# Fitting a minibinder to an LpdD-like protein

The surface this binder covers is mostly helical, with exposed leucine and isoleucine side chains, an acidic patch and a cluster of lysines. It belongs to a bacterial LpdD-like chaperone-like domain-containing protein.

Target sequence: MINLSTIYNNHTINCIALKIGKDFNISIYGGDIPHIGAVALGIPVVLPHNINKVTSTASLLTVPGHKEDNIALNSAKLLSKKLNTTVTVCCGIHIKNITPLDITNLTITVDELINDLIYKLCN

The 72-residue minibinder meets it mainly through its first two helices and the loop between them.

Starting sequence: SADERLDAELTARLQRFANRVARDAKDSDGDENQDVLRFRLSIIEKMTGQIEELFRRLASGGEGSAMAYLAQ

A model of the two together, with the target as the first chain:
């Protein structure tokens, strides 16, 4: 189990990766009232024109809220492609009085965490 | 000033993110997931606009907090 965390605007944002065989169950959560806002299943897809290259597809289940939906969906696609395995991403981040700047910053913060996770899993 | 420091921090963060997006697109050799790319580009566009608004407030001499704008 890998446990990464970072701070955004005095809030802890956690990323926990549980290995399930070669697959991963990943939880991204934090803020003042952590919860489950979205779950995405990411699946690697071998490209039809290049068997050595992988992209990804994902399915999304939401509790209404557009911010966590996009984070879960894009994280699942990025992780399943980069790791070439099936992943689930459960995402729940709540920050009271969140602003548009907070949303863009938080999205980038999660992207940084996911790339740190990929680095740790591949090295 | 605090607003100048915020502007510098946001610019640096955006540059690092944009560089990562560009590297991923190059490494994919045209096989990048278009939905992921489109989403990441939308975040770059949004943060660029936020930084540009901060610049406009700084240039006008309005010391009204950039945080007040961004809190809306």
């Amino acid at each position: 189990m890998i446990n990464l965390s970072t701070i955004y605007n005095n809030h802890t944002i956690n990323c926990i990766a549980l290995k399930i065989g070669k697959d991963f169950n990943i939880s991204i959560y934090g803020g003042d009232i952590p919860h489950i806002g979205a779950v995405a299943l990411g699946i690697p897809v071998v490209l039809p024109h290049n068997i050595n290259k992988v992209t990804s597809t994902a399915s999304l289940l939401t509790v209404p809220g557009h911010k966590e939906d996009n984070i879960a969906l894009n994280s699942a696609k990025l992780l399943s492609k980069k790791l070439n395995t099936t992943v689930t991403v459960c995402c729940g981040i709540h920050i009271k009085n969140i602003t548009p700047l907070d949303i863009t910053n938080l999205t980038i913060t999660v992207d940084e965490l996911i790339n740190d996770l990929i680095y740790k899993l591949c090295n | 000033s605090a607003d100048e420091r915020l502007d510098a921090e946001l610019t640096a963060r955006l540059q690092r993110f944009a560089n990562r997006v560009a590297r991923d697109a190059k490494d994919s050799d045209g096989d990048e997931n278009q939905d992921v790319l489109r989403f990441r580009l939308s975040i770059i566009e949004k943060m660029t606009g936020q930084i540009e608004e901060l610049f406009r407030r700084l240039a006008s001499g309005g010391e009204g907090s950039a945080m007040a704008y961004l809190a809306q």

Every structure and binding outcome here is computed, and none is measured. Each variant is built on and compared with the incumbent, the best design so far. Substitutions are always in the binder, and target residues are labelled as such.

## 1. V36Y and I43G

Q: In helix 2, V36 rests against target K77, and I43 against target T107 and I108. What's your call on V36Y with I43G: keep, cut or indifferent?

A: Cut; predicted binding worsens sharply, and the binder cannot be placed reliably. Glycine probably leaves a cavity and loosens the helix, while tyrosine may crowd its neighbours.

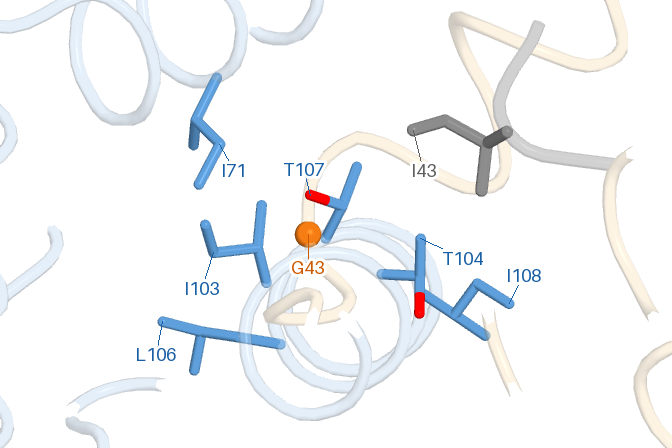
I43G overlaid on the incumbent's pose near target T107 and I108, with the old side chain gray, the new one orange and target residues blue. Each close-up shows one of several predicted models, with close polar atoms joined by dashes; the description keeps to bonds found in a majority of the models.

## 2. R20A and Q50V

Q: R20 in helix 1 forms a salt bridge with target D111. Q50 in helix 2 hydrogen-bonds to target T104 and the target P100 backbone. Do R20A and Q50V make a stronger predicted binder or a weaker one?

A: Much weaker, by prediction. The pose shifts, A20 has no lasting contact, and V50 touches only target L101. Binder R13 and M47 also lose contacts, so the damage may spread beyond the shortened side chains.

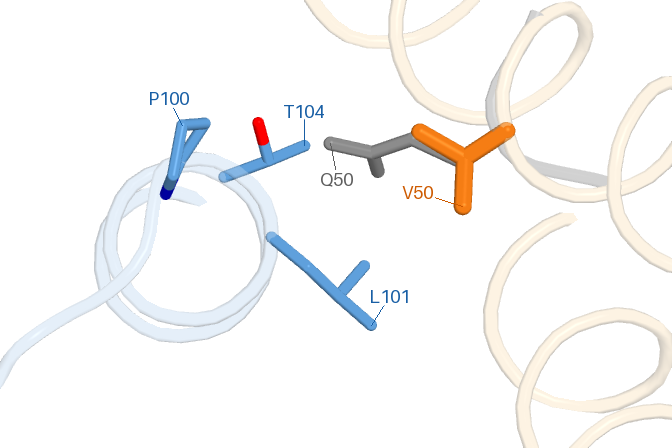
Q50V beside target P100, L101 and T104.

## 3. R20A and F39I

Q: R20 pairs with target D111, while F39 in helix 2 lies across target N70, N74 and T107. May I ask whether R20A with F39I is bad news?

A: Yes, expected binding falls steeply, with no dependable pose. Isoleucine may not cover what the flat ring does, though its effect cannot be separated from losing the arginine.

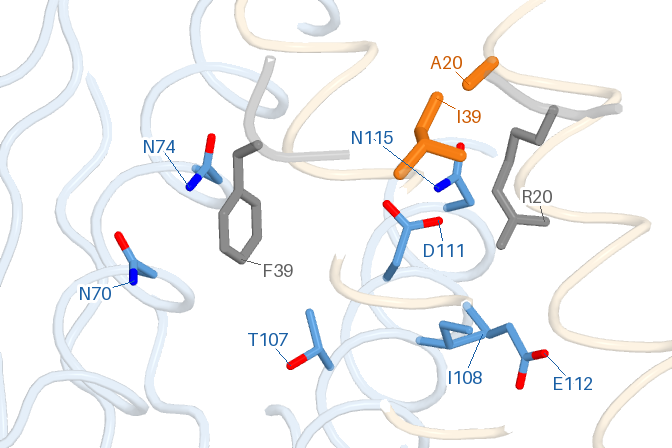
F39I and R20A overlaid on the incumbent's pose near target N70, N74, T107 and D111.

## 4. L10Q and F17I

Q: Along helix 1, L10 touches target L101, and F17 meets target I108 and D111. Keep, cut or shrug at L10Q with F17I?

A: Cut; modelled binding is far worse and the placement uncertain. Making one side chain polar and shrinking the other plausibly weakens the helix's hydrophobic face.

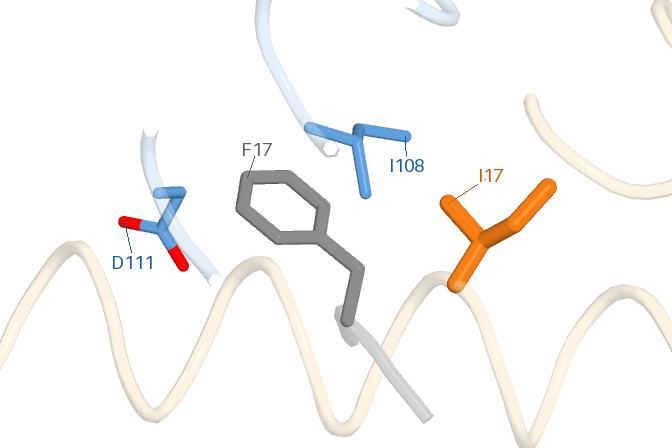
F17I overlaid on the incumbent's pose near target I108 and D111.

## 5. D35S and M47I

Q: In helix 2, D35 pairs with target K77, and M47 lies against target T104 and I108. Which describes D35S with M47I: stronger or weaker?

A: Far weaker in the prediction, with no trustworthy arrangement. Serine lacks the charge for a salt bridge, and branched isoleucine may fit poorly where flexible methionine sits.

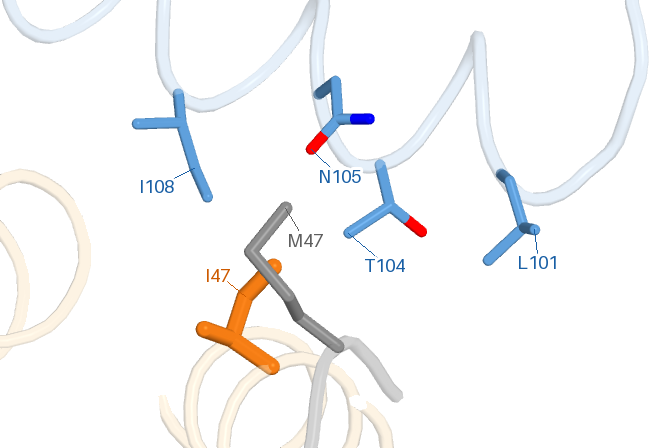
M47I among target L101, T104, N105 and I108.

## 6. R20Y and K46N

Q: R20 reaches target D111, E112 and N115, while K46 in helix 2 grazes target T104. Is R20Y with K46N bad news?

A: Yes, predicted binding drops heavily, and the pose is unresolved. A bulky ring may sit awkwardly at the acidic patch, and asparagine generally supports a helix less well than lysine.

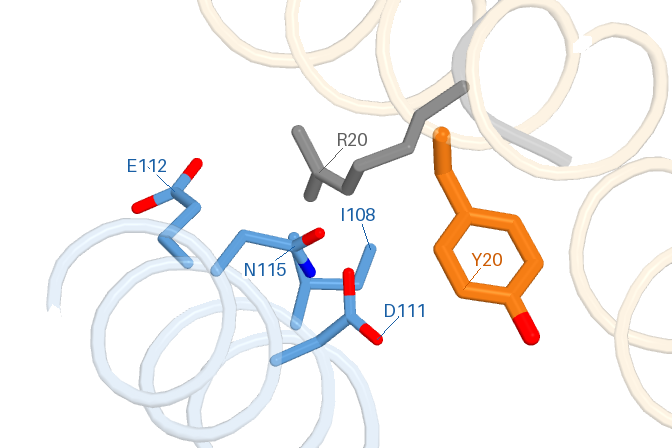
R20Y overlaid on the incumbent's pose near target D111, E112 and N115.

## 7. R13V and N33D

Q: R13 in helix 1 hydrogen-bonds to target N105 and T109 and pairs with target E112. Loop residue N33 bonds to the target S56 backbone. Your call on R13V with N33D?

A: Cut; computed binding is much worse, with no clear placement. Valine cannot supply arginine's side-chain hydrogen bonds, a likely cost, although neither substitution is isolated.

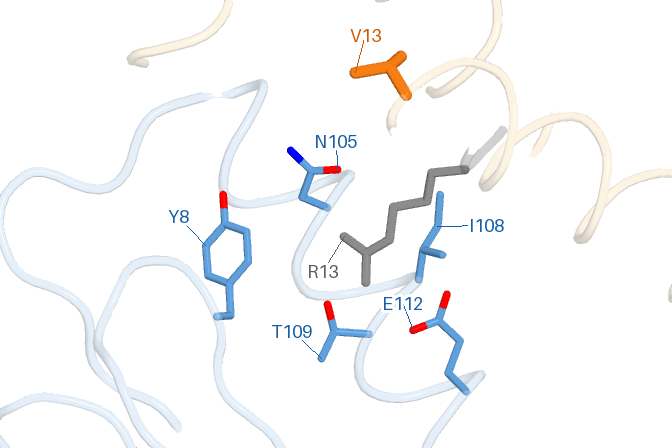
R13V overlaid on the incumbent's pose near target N105, T109 and E112.

## 8. R13K

Q: Besides its polar contacts, R13 leans on target I108. Does R13K alone make a stronger or weaker binder?

A: A stronger predicted binder, and the new incumbent. K13 retains hydrogen bonds to target N105 and T109, while binder R16 takes over the salt bridge to target E112. Sharing these jobs may let both side chains fit more comfortably.

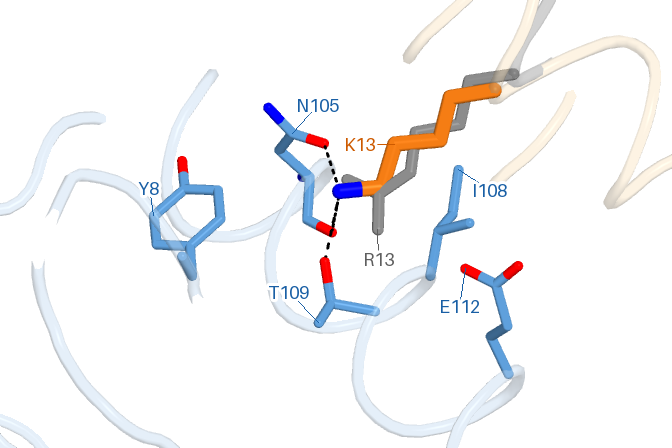
R13K beside target N105, I108, T109 and E112.

## 9. D31P

Q: Loop residue D31 sits against target L47 and K53. Would D31P be bad news?

A: Yes, expected binding is far poorer, and no reliable complex emerges. Proline removes a negative charge near a target lysine and restricts the backbone, which may distort the loop.

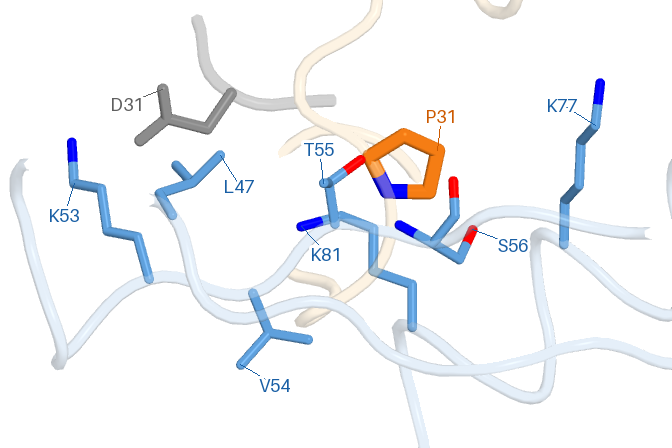
D31P overlaid on the incumbent's pose near target L47 and K53.

## 10. K13R and Q72I

Q: K13 bonds to target N105 and T109, and the terminal Q72 brushes target P100. Keep, cut or indifferent on K13R with Q72I?

A: Cut; predicted binding worsens. R13 reclaims target E112, binder R16 loses that salt bridge, and I72 finds no consistent partner. This fits a preference for lysine at 13, though Q72I could contribute.

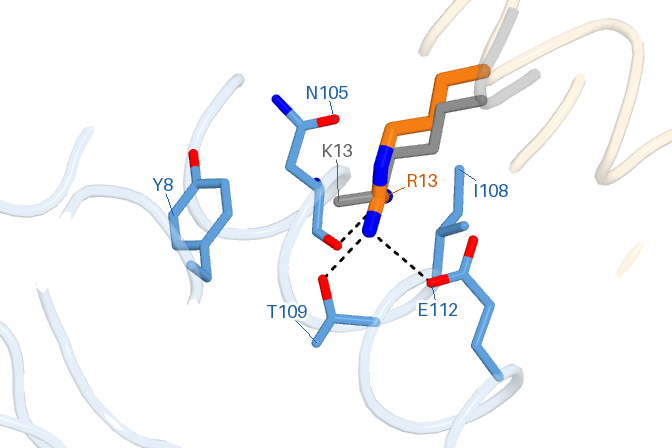
K13R beside target N105, I108, T109 and E112.

## 11. Q50I

Q: Q50 hydrogen-bonds to target P100 and T104 and touches target L101. Is the Q50I variant stronger or weaker than the incumbent?

A: Much weaker as modelled, with the binder's position in doubt. Isoleucine cannot make those hydrogen bonds, which this incumbent may depend on.

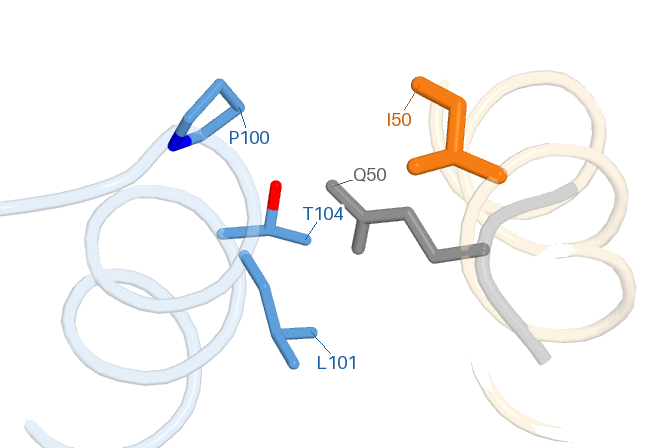
Q50I overlaid on the incumbent's pose near target P100, L101 and T104.

## 12. D31N and N33D

Q: D31 touches target L47 and K53, and N33 bonds to target S56. May I ask if D31N with N33D spells trouble?

A: Yes, computed binding falls a long way. N31 leaves target L47, keeps target K53 and gains a backbone hydrogen bond to target K81, which also pairs with binder E32. D33 still bonds to target S56, though not its backbone, and binder K13 loses a hydrogen bond to target N105. The new loop contacts apparently fail to repay the losses.

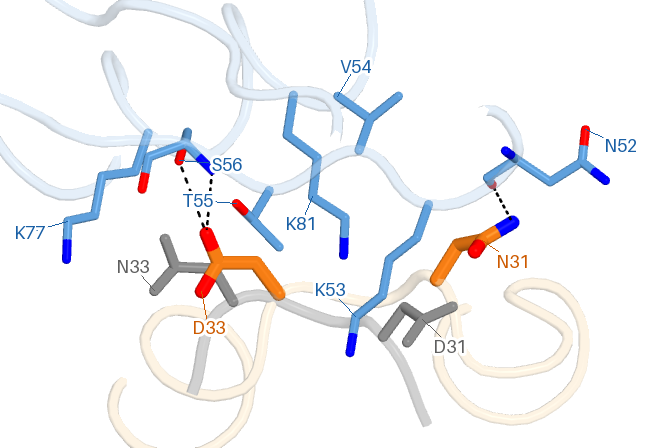
D31N and N33D near target K53, S56 and K81.

## 13. K13Q and D24W

Q: K13 engages target N105, I108 and T109, and D24, further along helix 1, pairs with target K82. What's the call on K13Q with D24W?

A: Cut; predicted binding is far worse, without a credible pose. Tryptophan replaces a salt bridge with bulk, and neutral glutamine may be a poor stand-in for lysine.

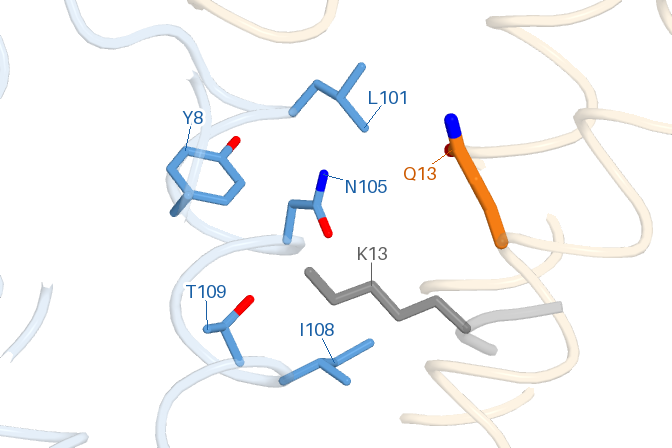
K13Q overlaid on the incumbent's pose near target N105, I108 and T109.

## 14. N33D and F55K

Q: N33 bonds to target S56, while F55 in helix 2 has no regular target partner. Stronger or weaker with N33D and F55K?

A: Stronger by prediction, so both join K13 in the incumbent. D33 hydrogen-bonds to target T55 and forms a salt bridge with target K81. Binder V36 gains target L78, while binder D35 loses its bridge to target K77.

Aspartate plausibly suits this lysine-rich patch. However, N33D also appears in losing variants 7 and 12, so its companions matter, and F55K may contribute.

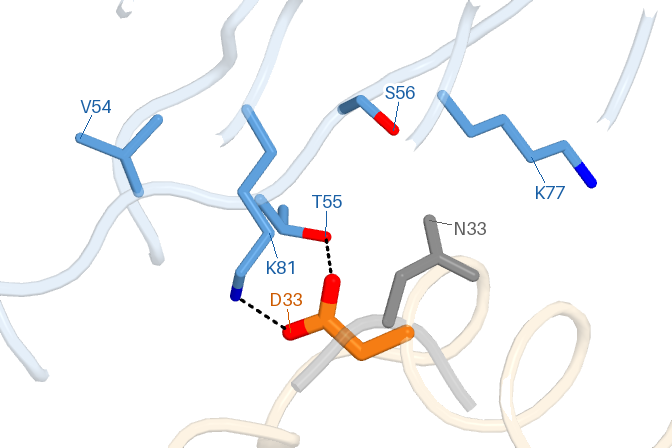
N33D near target T55, S56, K77 and K81.

## 15. Q50I

Q: Q50 still bonds to target P100 and T104. Is Q50I bad news for this incumbent?

A: Neither good nor bad; predicted binding is about level, and the incumbent stays. I50 touches target L101, as binder M47 now does, while binder R23 sits near the like-charged target K82. Hydrophobic contact may offset the lost hydrogen bonds. The contrast with variant 11 suggests that N33D and F55K together make those bonds less necessary.

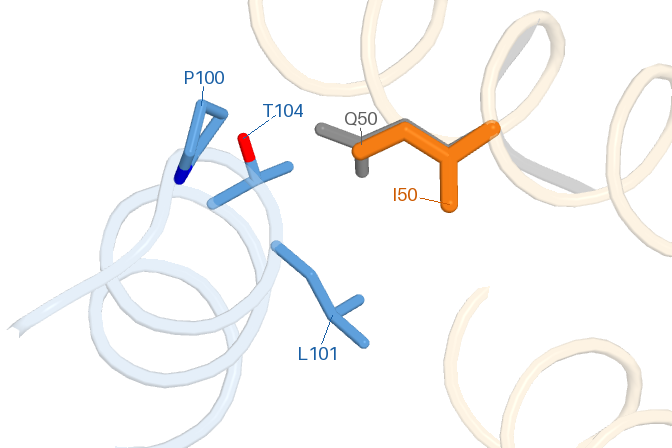
Q50I beside target P100, L101 and T104.

## 16. D3I and Q50I

Q: D3, early in helix 1, makes no sustained target contact, and Q50 bonds to target P100 and T104. Keep, cut or indifferent on D3I with Q50I?

A: Keep; modelled binding improves, and both enter the incumbent. I50 and binder M47 meet target L101 as binder L70 leaves it. Comparison with variant 15 points to D3I, but I3 has no stable target contact, so the contacts don't explain the gain.

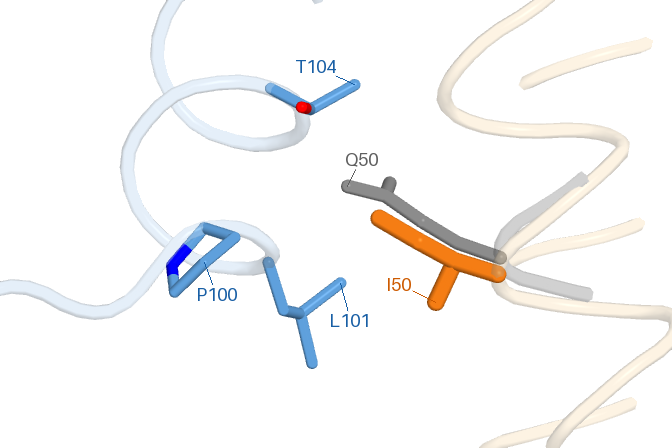
Q50I with target P100, L101 and T104.

## 17. R20V and A71R

Q: R20 pairs with target D111 and touches target E112 and N115. A71 in helix 3 skims target T99. Is R20V with A71R stronger or weaker?

A: Neither; expected binding is about equal, and the incumbent stands. V20 only grazes target N115, and R71 target T99. The salt bridge seems dispensable here, which cautions against blaming variants 2, 3 and 6 on its loss alone.

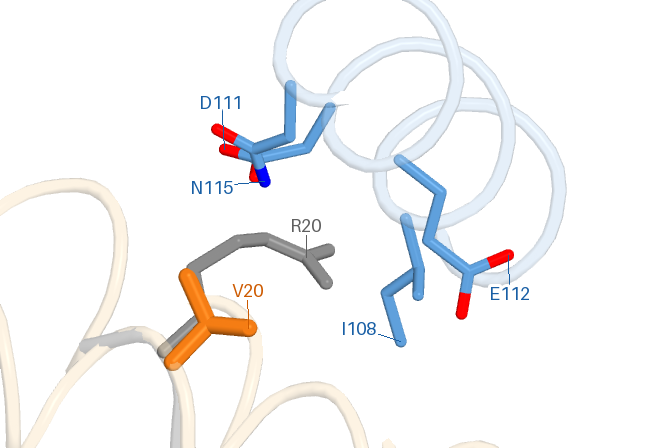
R20V near target D111, E112 and N115.

## 18. R23L and M47L

Q: R23 in helix 1 brushes target N115, while M47 nestles among target L101, T104, N105 and I108. Are R23L and M47L bad news?

A: Yes, predicted binding worsens, and neither is kept. L23 has no lasting contact, and L47 only skims target L101, T104 and I108. Binder K46 gains contact with target T104, while binder R20 loses packing against target D111. Leucine probably lacks methionine's reach, though R23L may share the blame.

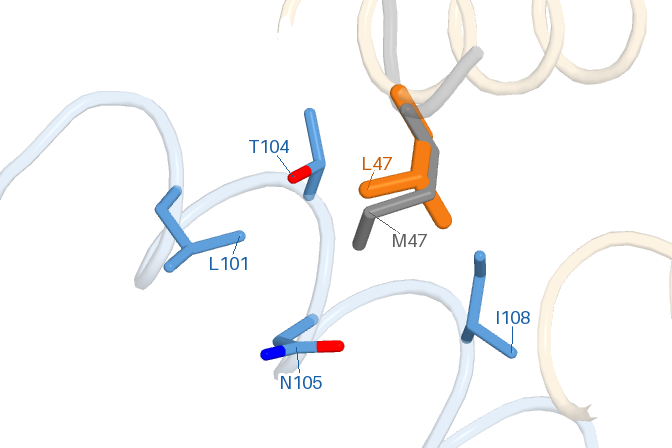
M47L among target L101, T104, N105 and I108.

## What this target wants

The best design overall is variant 16, carrying D3I, R13K, N33D, Q50I and F55K. It is predicted to bind far better than the start, with a confidently modelled interface.

Final sequence: SAIERLDAELTAKLQRFANRVARDAKDSDGDEDQDVLRFRLSIIEKMTGIIEELKRRLASGGEGSAMAYLAQ

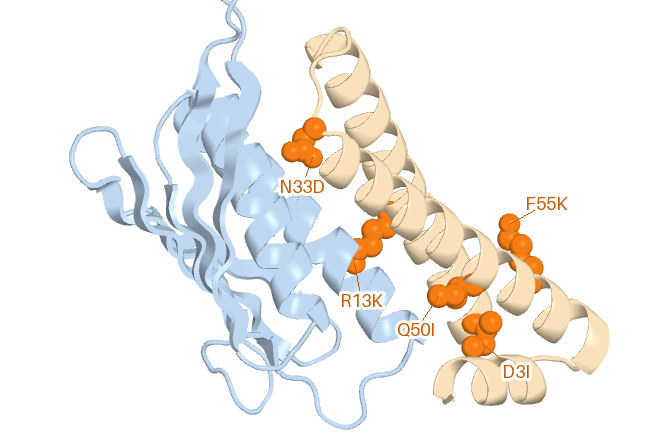
The final complex, with the target pale blue, the binder pale orange and side chains that differ from the start as orange spheres.

The predictions favor a hydrophobic centre. Binder L10 and I50 cover target L101, binder F17 and I43 cover target I108, and the long, flexible binder M47 spans both. Binder V36 and aromatic F39 extend the packing. Isoleucine at 50 is tolerated only in the variants that also carry D33 and K55.

Around that centre, they favor hydrogen bonds and complementary charge. Lysine is preferred at binder position 13, bonding to target N105 and T109 while binder R16 pairs with target E112. Binder R40 and the seemingly replaceable R20 pair with target D111. Binder D24 meets target K82, binder D29 and D31 meet target K53, and binder S28 hydrogen-bonds to target K81. In the final model, binder D33 pairs with target K77, suggesting that it can use either nearby lysine.

The predictions disfavor proline at binder position 31. On the less direct evidence of paired substitutions, they also disfavor shrinking the central aromatics, glycine at 43, branched side chains at 47, and removing the charges at 13, 24 or 31.